# Tuning a minibinder against an antirestriction protein

Target, an antirestriction protein from Enterobacterales: MSFEPTIPAITAADVKARARMKFLPTLFGSAYLRGESAVYSLAQYYSEDYQGGSWRFAELSCGGGFMYPDGDGFYQVDVQGNGFSGRMSAEVFGMFITSMALNRLSWQAYEAGEQARAKNRHVLYDNQQALCDKLIRHQEFLKAYADQHPESHQFYRAID

Starting binder: MRRRLTREEREERMKLAKEFFVKKFGPDSLDSERAQRFFRMLYVTFGDRFSLRRVARHLESLS

A model of the two together, with the target as the first chain:
Amino acid sequence: MSFEPTIPAITAADVKARARMKFLPTLFGSAYLRGESAVYSLAQYYSEDYQGGSWRFAELSCGGGFMYPDGDGFYQVDVQGNGFSGRMSAEVFGMFITSMALNRLSWQAYEAGEQARAKNRHVLYDNQQALCDKLIRHQEFLKAYADQHPESHQFYRAID
Amino acid sequence: MRRRLTREEREERMKLAKEFFVKKFGPDSLDSERAQRFFRMLYVTFGDRFSLRRVARHLESLS
């Protein structure tokens, strides 16, 4: 009997207007205010082409998702730390920025949990551990989506 | 442009990173949730391109 495993493609679905208020906590957990703020500040930091404006939200079929600028433009992205310089579609720019925000929040949650452990604050520790684990999973899901994306090379060079 | 690390190179680097963790937190520390989470987060952050300097930097932030 032959076995032929199939790995389903990850799909991204636009988050409809009625679901947007729930999307940020679904994506960033209890840190969603800091998460949204990080997305906007990182977008401005990494791209001279970013001038504000509305953002769309995408939910991934495997869980998690990302924010991305509304419209069909391209964004020049410059990452000083690793020397990346390149153009990204609005979708992949959003994926890159959301990945960076998730990463920042995950290290913050990990460190807050370790501080709670040191002070025997067990409920706070458990909450921060759960948040950290969610943010790690959401980074992994976004990377899996990026793996199948035509602009995968740009995404991975930028986060390097 | 850096080449992808071989599986053997990745395993060696992960082994050394774990030795750094053990040096800070003791010989039984790798079985802990804090260790499992640390290395999962390190991998999601850097993939196979992390350096031991980055590992040390993140360990210094822990008490």

The site is mostly helical. The target's aromatic W107 and Y110 and nonpolar I136 lie among the acidic E111, E114, D133 and E140, while loops supply G81, N82 and D160. The starting binder meets this surface mainly through its second helix, with help from its third helix and loops.

All structures and outcomes here are computed predictions, untested by experiment. Each design is compared with the parent sequence, meaning the best one so far. Mutations are always in the binder, and residues numbered above 63 belong to the target.

## 1. R2Y+T45E

What happens when two loop residues change in R2Y+T45E?

The modelled interface deteriorates sharply, and the binder cannot be placed reliably. In the parent sequence, R2 forms a salt bridge with D160 and T45 hydrogen-bonds to N103 and W107. Tyrosine removes a positive charge and glutamate brings a negative one to an acidic site, so either could be responsible.

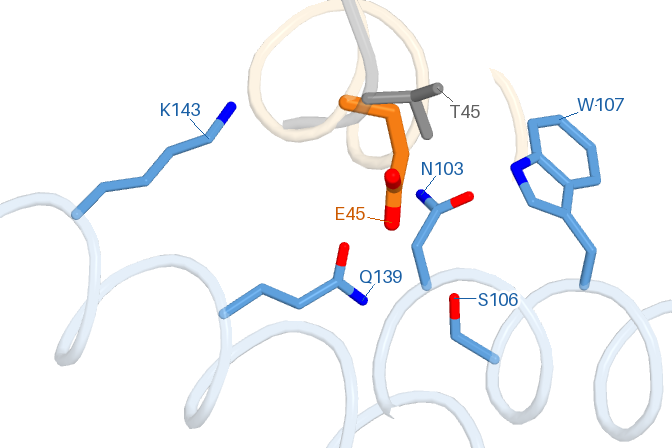
T45E overlaid on the parent pose, with the old side chain gray, the new one orange and target residues, including N103 and W107, blue. Throughout, dashed lines are the polar contacts of just the one model drawn; the text follows the consensus of the predictions, so the two can differ.

## 2. R37S+F38V

How does the second helix respond to R37S+F38V?

The result is a large deterioration, with no dependable pose. R37 had paired with D133 and rested against Y110, Q129 and C132, while F38 lay against W107 and Y110. The shorter replacements probably cannot span those gaps.

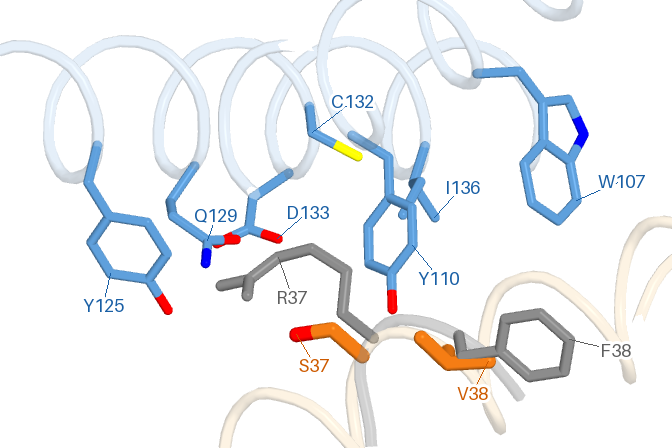
R37S+F38V overlaid on the parent pose, near W107, Y110 and D133.

## 3. H58E

What does H58E do in the third helix?

It makes the modelled interface much worse. Glutamate touches W107 as histidine did, but puts a negative charge beside E111. Repulsion is the likely cause.

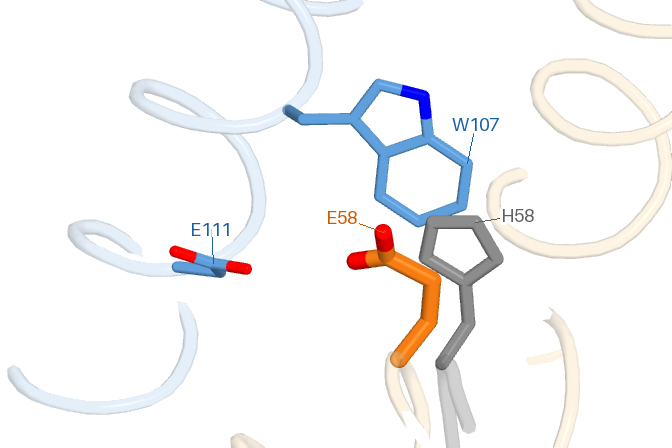
H58E beside the target's W107 and E111.

## 4. F38M

What follows from F38M alone?

The modelled interface deteriorates. Methionine keeps the contact with Y110 but loses W107, and the binder's R34 and R37 lose contacts with Y110. A flat ring seems to suit this aromatic pair better than a flexible chain.

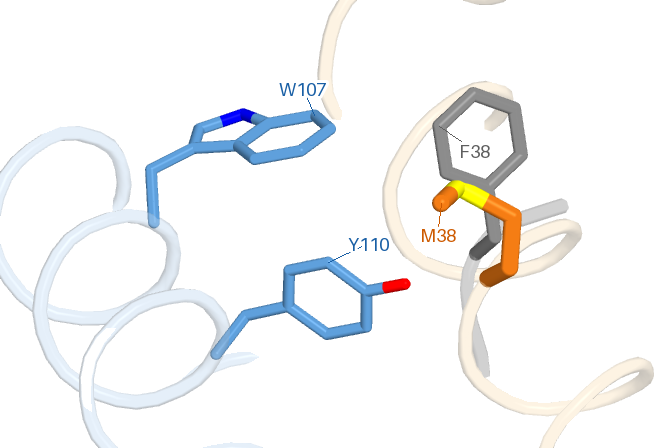
F38M with W107 and Y110.

## 5. V44L

How does V44L, late in the second helix, fare?

The modelled interface improves, and V44L is carried forward. Leucine retains Q139 and E140 and trades valine's contacts with K143 for I136, a nonpolar partner that plausibly rewards its longer reach. Elsewhere, R2 gains contact with G81, while R49 loses its salt bridge to D160.

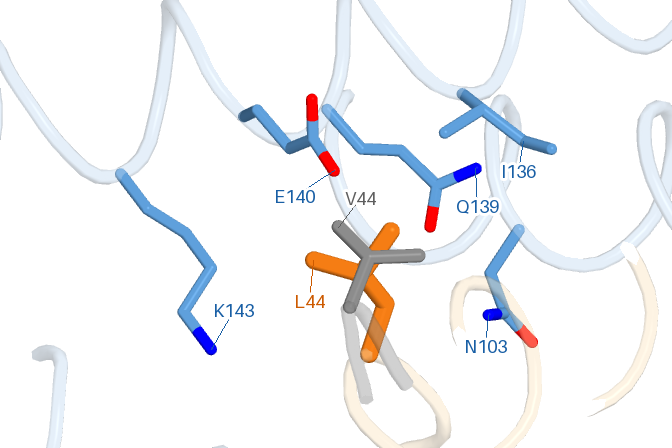
V44L among I136, Q139, E140 and K143.

## 6. R37M+S63A

What is the effect of R37M+S63A?

A steep deterioration follows, and the binder shifts. Methionine lies against Q129, C132, D133 and I136 but cannot reproduce arginine's salt bridge, and R40 now pairs with D133 instead. The terminal S63 had only grazed the target, so R37M is the likelier cause.

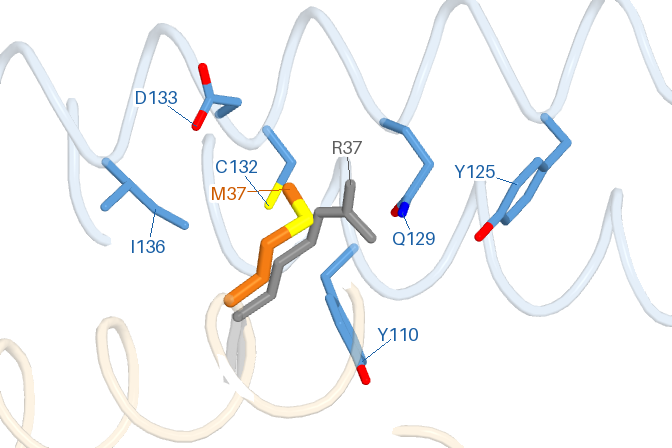
R37M near Q129, C132, D133 and I136.

## 7. S63E

What does S63E do at the binder's C-terminus?

The modelled interface is essentially unchanged, so the parent sequence stays. Serine brushed E114 and A118, whereas glutamate settles against A118. That gain may be offset elsewhere, as L44 loses contact with I136.

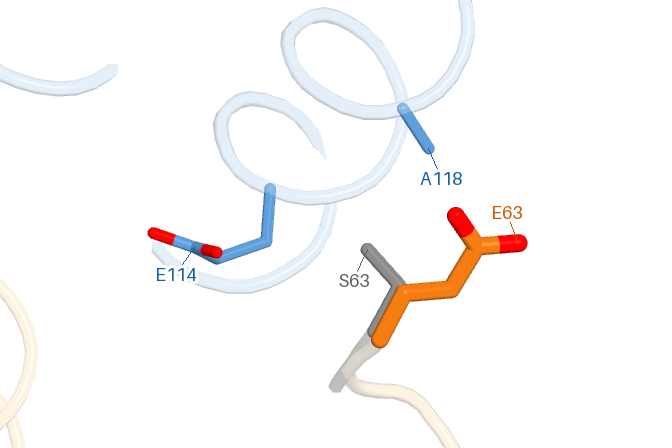
S63E beside E114 and A118.

## 8. R37N+M41V

Where does R37N+M41V leave the design?

It deteriorates severely, and no reliable pose emerges. Asparagine lacks the charge to pair with D133. Valine may also underfill the space M41 occupied among S106, W107, Y110, C132 and I136, but the two effects cannot be separated.

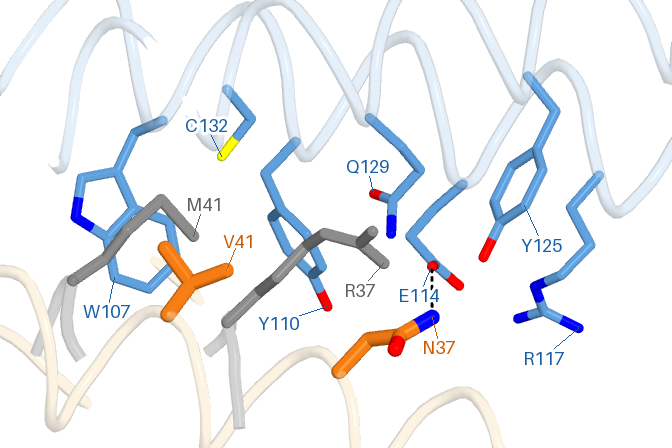
R37N+M41V with W107, Y110, Q129 and C132.

## 9. L5Q+R37E

What comes of L5Q+R37E?

The modelled interface deteriorates greatly, leaving the binder's position uncertain. L5, in a loop, made only glancing contact with D160. The charge reversal at position 37 is more suspect, since it would turn attraction to D133 into repulsion.

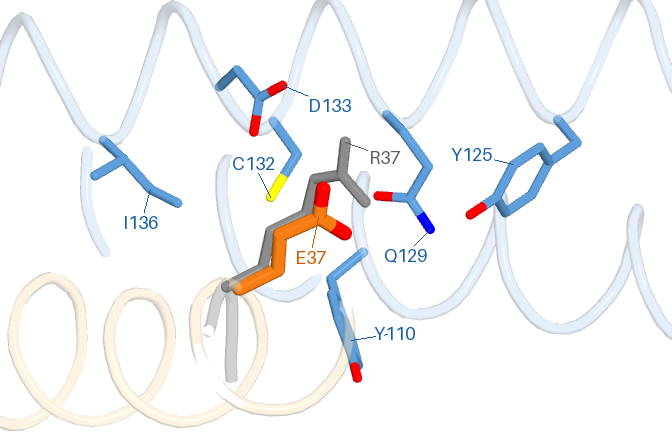
R37E overlaid on the parent pose, near Y110 and D133.

## 10. R37S+D48Y

How does R37S+D48Y compare with the parent sequence?

It is far worse, and the binder moves. Serine hydrogen-bonds to Y110 but gives up Q129, D133 and I136. The loop residue D48 had hydrogen-bonded to the target's Y46 and touched V79 and G81, whereas tyrosine finds no lasting partner. Both losses may matter.

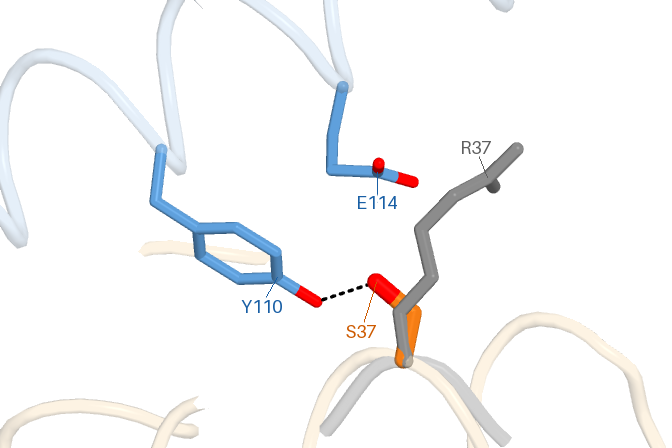
R37S near Y110 and E114, with the parent binder overlaid on the new pose.

## 11. L44V+T45I

What happens with the adjacent mutations L44V+T45I?

The modelled interface holds level, and neither is kept. Returning to valine loses I136, while isoleucine meets S99, M100, N103 and I159 where threonine only skimmed N103. The added packing may compensate for the loss of leucine.

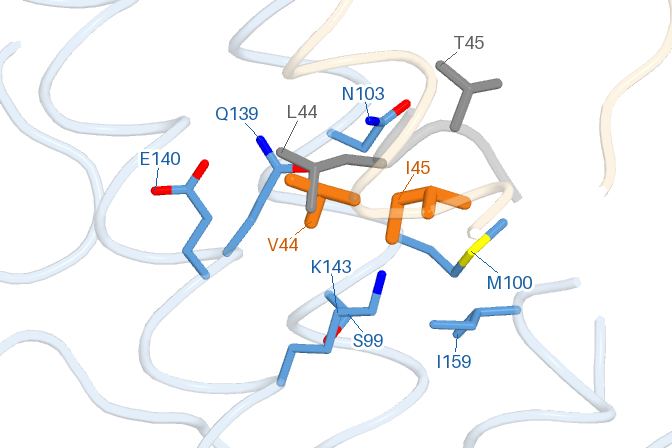
L44V+T45I among M100, N103, Q139, E140 and I159.

## 12. R4I+R10M

What do the N-terminal mutations R4I+R10M bring?

They bring a marked deterioration and an altered pose. R4 had a salt bridge to D160 and a backbone hydrogen bond with N82, while R10, in the first helix, lightly touched D160. Neither replacement keeps a steady contact, suggesting that positive charge helps anchor this end.

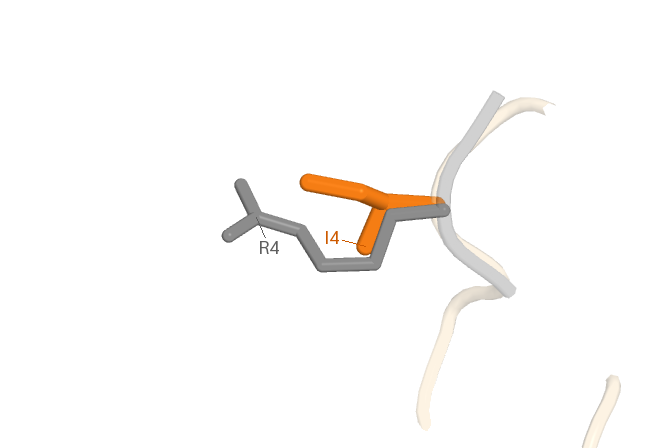
R4I, with the parent binder overlaid on the new pose.

## 13. R34I+F46Q

How does the design respond to R34I+F46Q?

The modelled interface deteriorates heavily, with no trustworthy placement. R34, in the second helix, had a salt bridge to E114 and a backbone hydrogen bond to Y110, while F46 scarcely reached I159. Losing the charge pair is a plausible cause, though it is not tested alone.

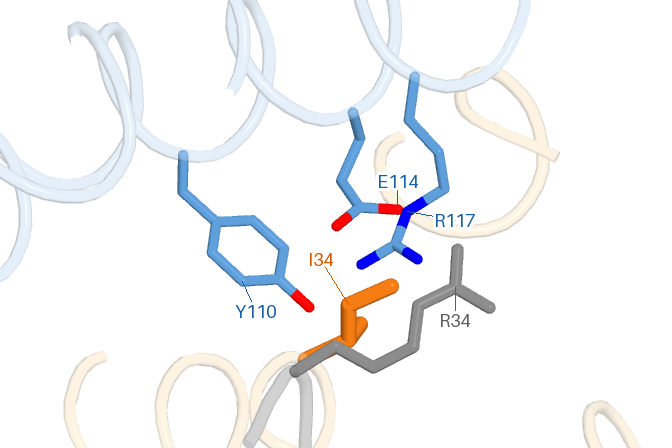
R34I overlaid on the parent pose, near Y110, E114 and R117.

## 14. R37Y+L42Y

What if R37Y+L42Y puts two tyrosines in the second helix?

The deterioration is large, and the pose is unresolved. R37's pairing with D133 is no longer possible, and a bulky ring may crowd W107 where L42 fitted against it.

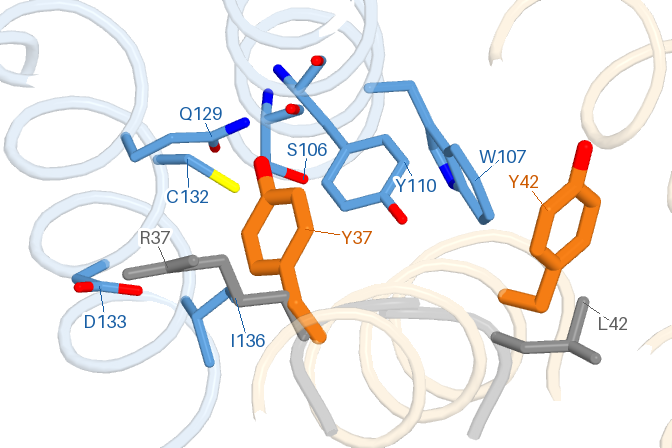
R37Y+L42Y overlaid on the parent pose, near W107, Y110 and D133.

## 15. D48S+H58K

What results from D48S+H58K?

The modelled interface improves, and both mutations join the parent sequence. Serine exchanges aspartate's contacts for hydrogen bonds to the backbone of N82 and D160. Lysine stays against W107 and turns histidine's hydrogen bond with E111 into a salt bridge. This fits the charge argument for H58E, although S48 may share the credit.

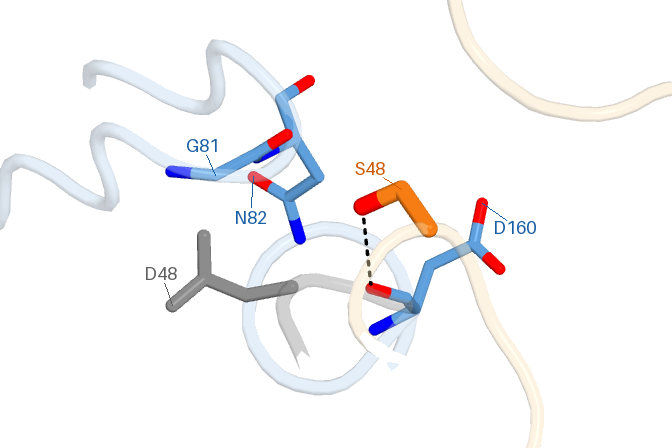
D48S near G81, N82 and D160, with the parent binder overlaid on the new pose.

## 16. F46P+S63P

What do two loop prolines, F46P+S63P, do?

Together they improve the modelled interface and are kept. Both old residues made only marginal contact. Now P46 rests on M100 and I159, P63 lies against E114, Q115 and A118, and G47 gains a backbone hydrogen bond with I159. Proline's ring may supply compact packing while restraining the backbone.

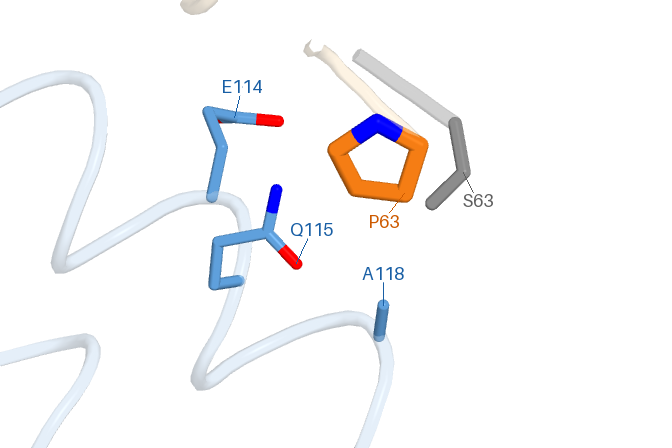
S63P beside E114, Q115 and A118.

## 17. D31K+M41I

How does D31K+M41I turn out?

There is little change, and the parent sequence stands. Loop position 31 has no stable target contact before or after. Isoleucine meets the same residues as methionine, including W107, Y110 and I136, so this position appears to accept another nonpolar side chain of similar size.

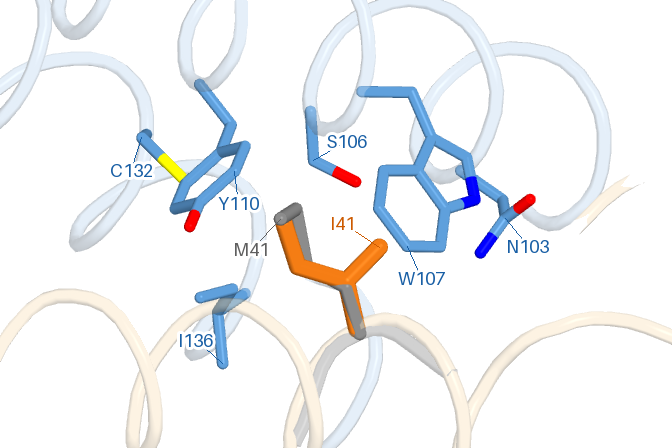
M41I among S106, W107, Y110, C132 and I136.

## 18. R2S+R37L

What is the outcome of R2S+R37L?

The modelled interface deteriorates. Position 2 switches from G81 to N82, and G47 loses its hydrogen bond with I159. Leucine adds contacts with C132 and I136 but forfeits the salt bridge to D133. The extra packing apparently cannot cover these losses, even with R40 pairing with D133.

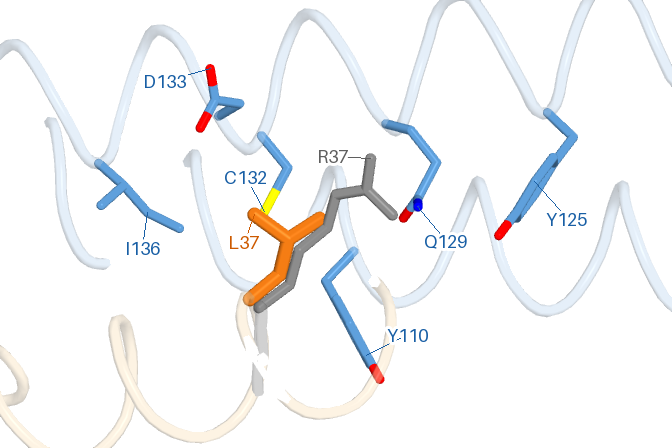
R37L near Y110, C132, D133 and I136.

## The best design and what the target wants

The best design carries V44L+F46P+D48S+H58K+S63P, and its modelled interface is confidently predicted and far better than the starting one.

Its sequence: MRRRLTREEREERMKLAKEFFVKKFGPDSLDSERAQRFFRMLYLTPGSRFSLRRVARKLESLP

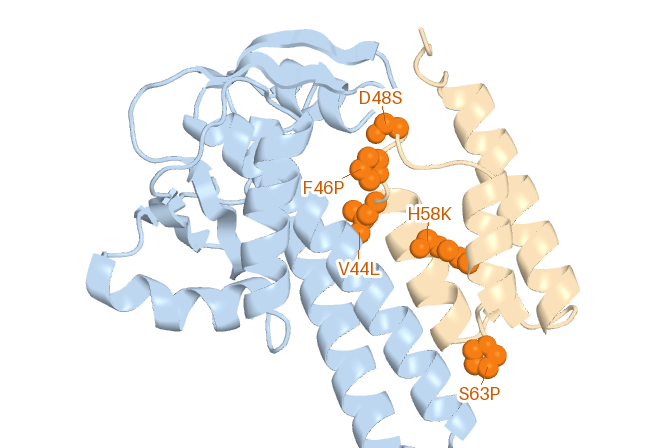
The final complex, with the target pale blue, the binder pale orange and side chains that differ from the start as orange spheres.

The predictions favor a nonpolar face on the second helix against the target's W107, Y110 and I136: phenylalanine at 38, methionine or isoleucine at 41, and leucine at 42 and 44. Around it they favor positive residues that meet the target's acids, with R4 at D160, R34 at E114, R37 at D133 and K58 at E111. Every design that replaces R37 deteriorates, though each also carries another mutation.

In the loops, the predictions favor compact residues: threonine or isoleucine at 45, prolines at 46 and 63, and serine at 48, with the evidence coming from paired mutations. They disfavor acidic side chains facing E111 or D133, removal of the salt-bridging arginines, and loss of the aromatic ring at 38.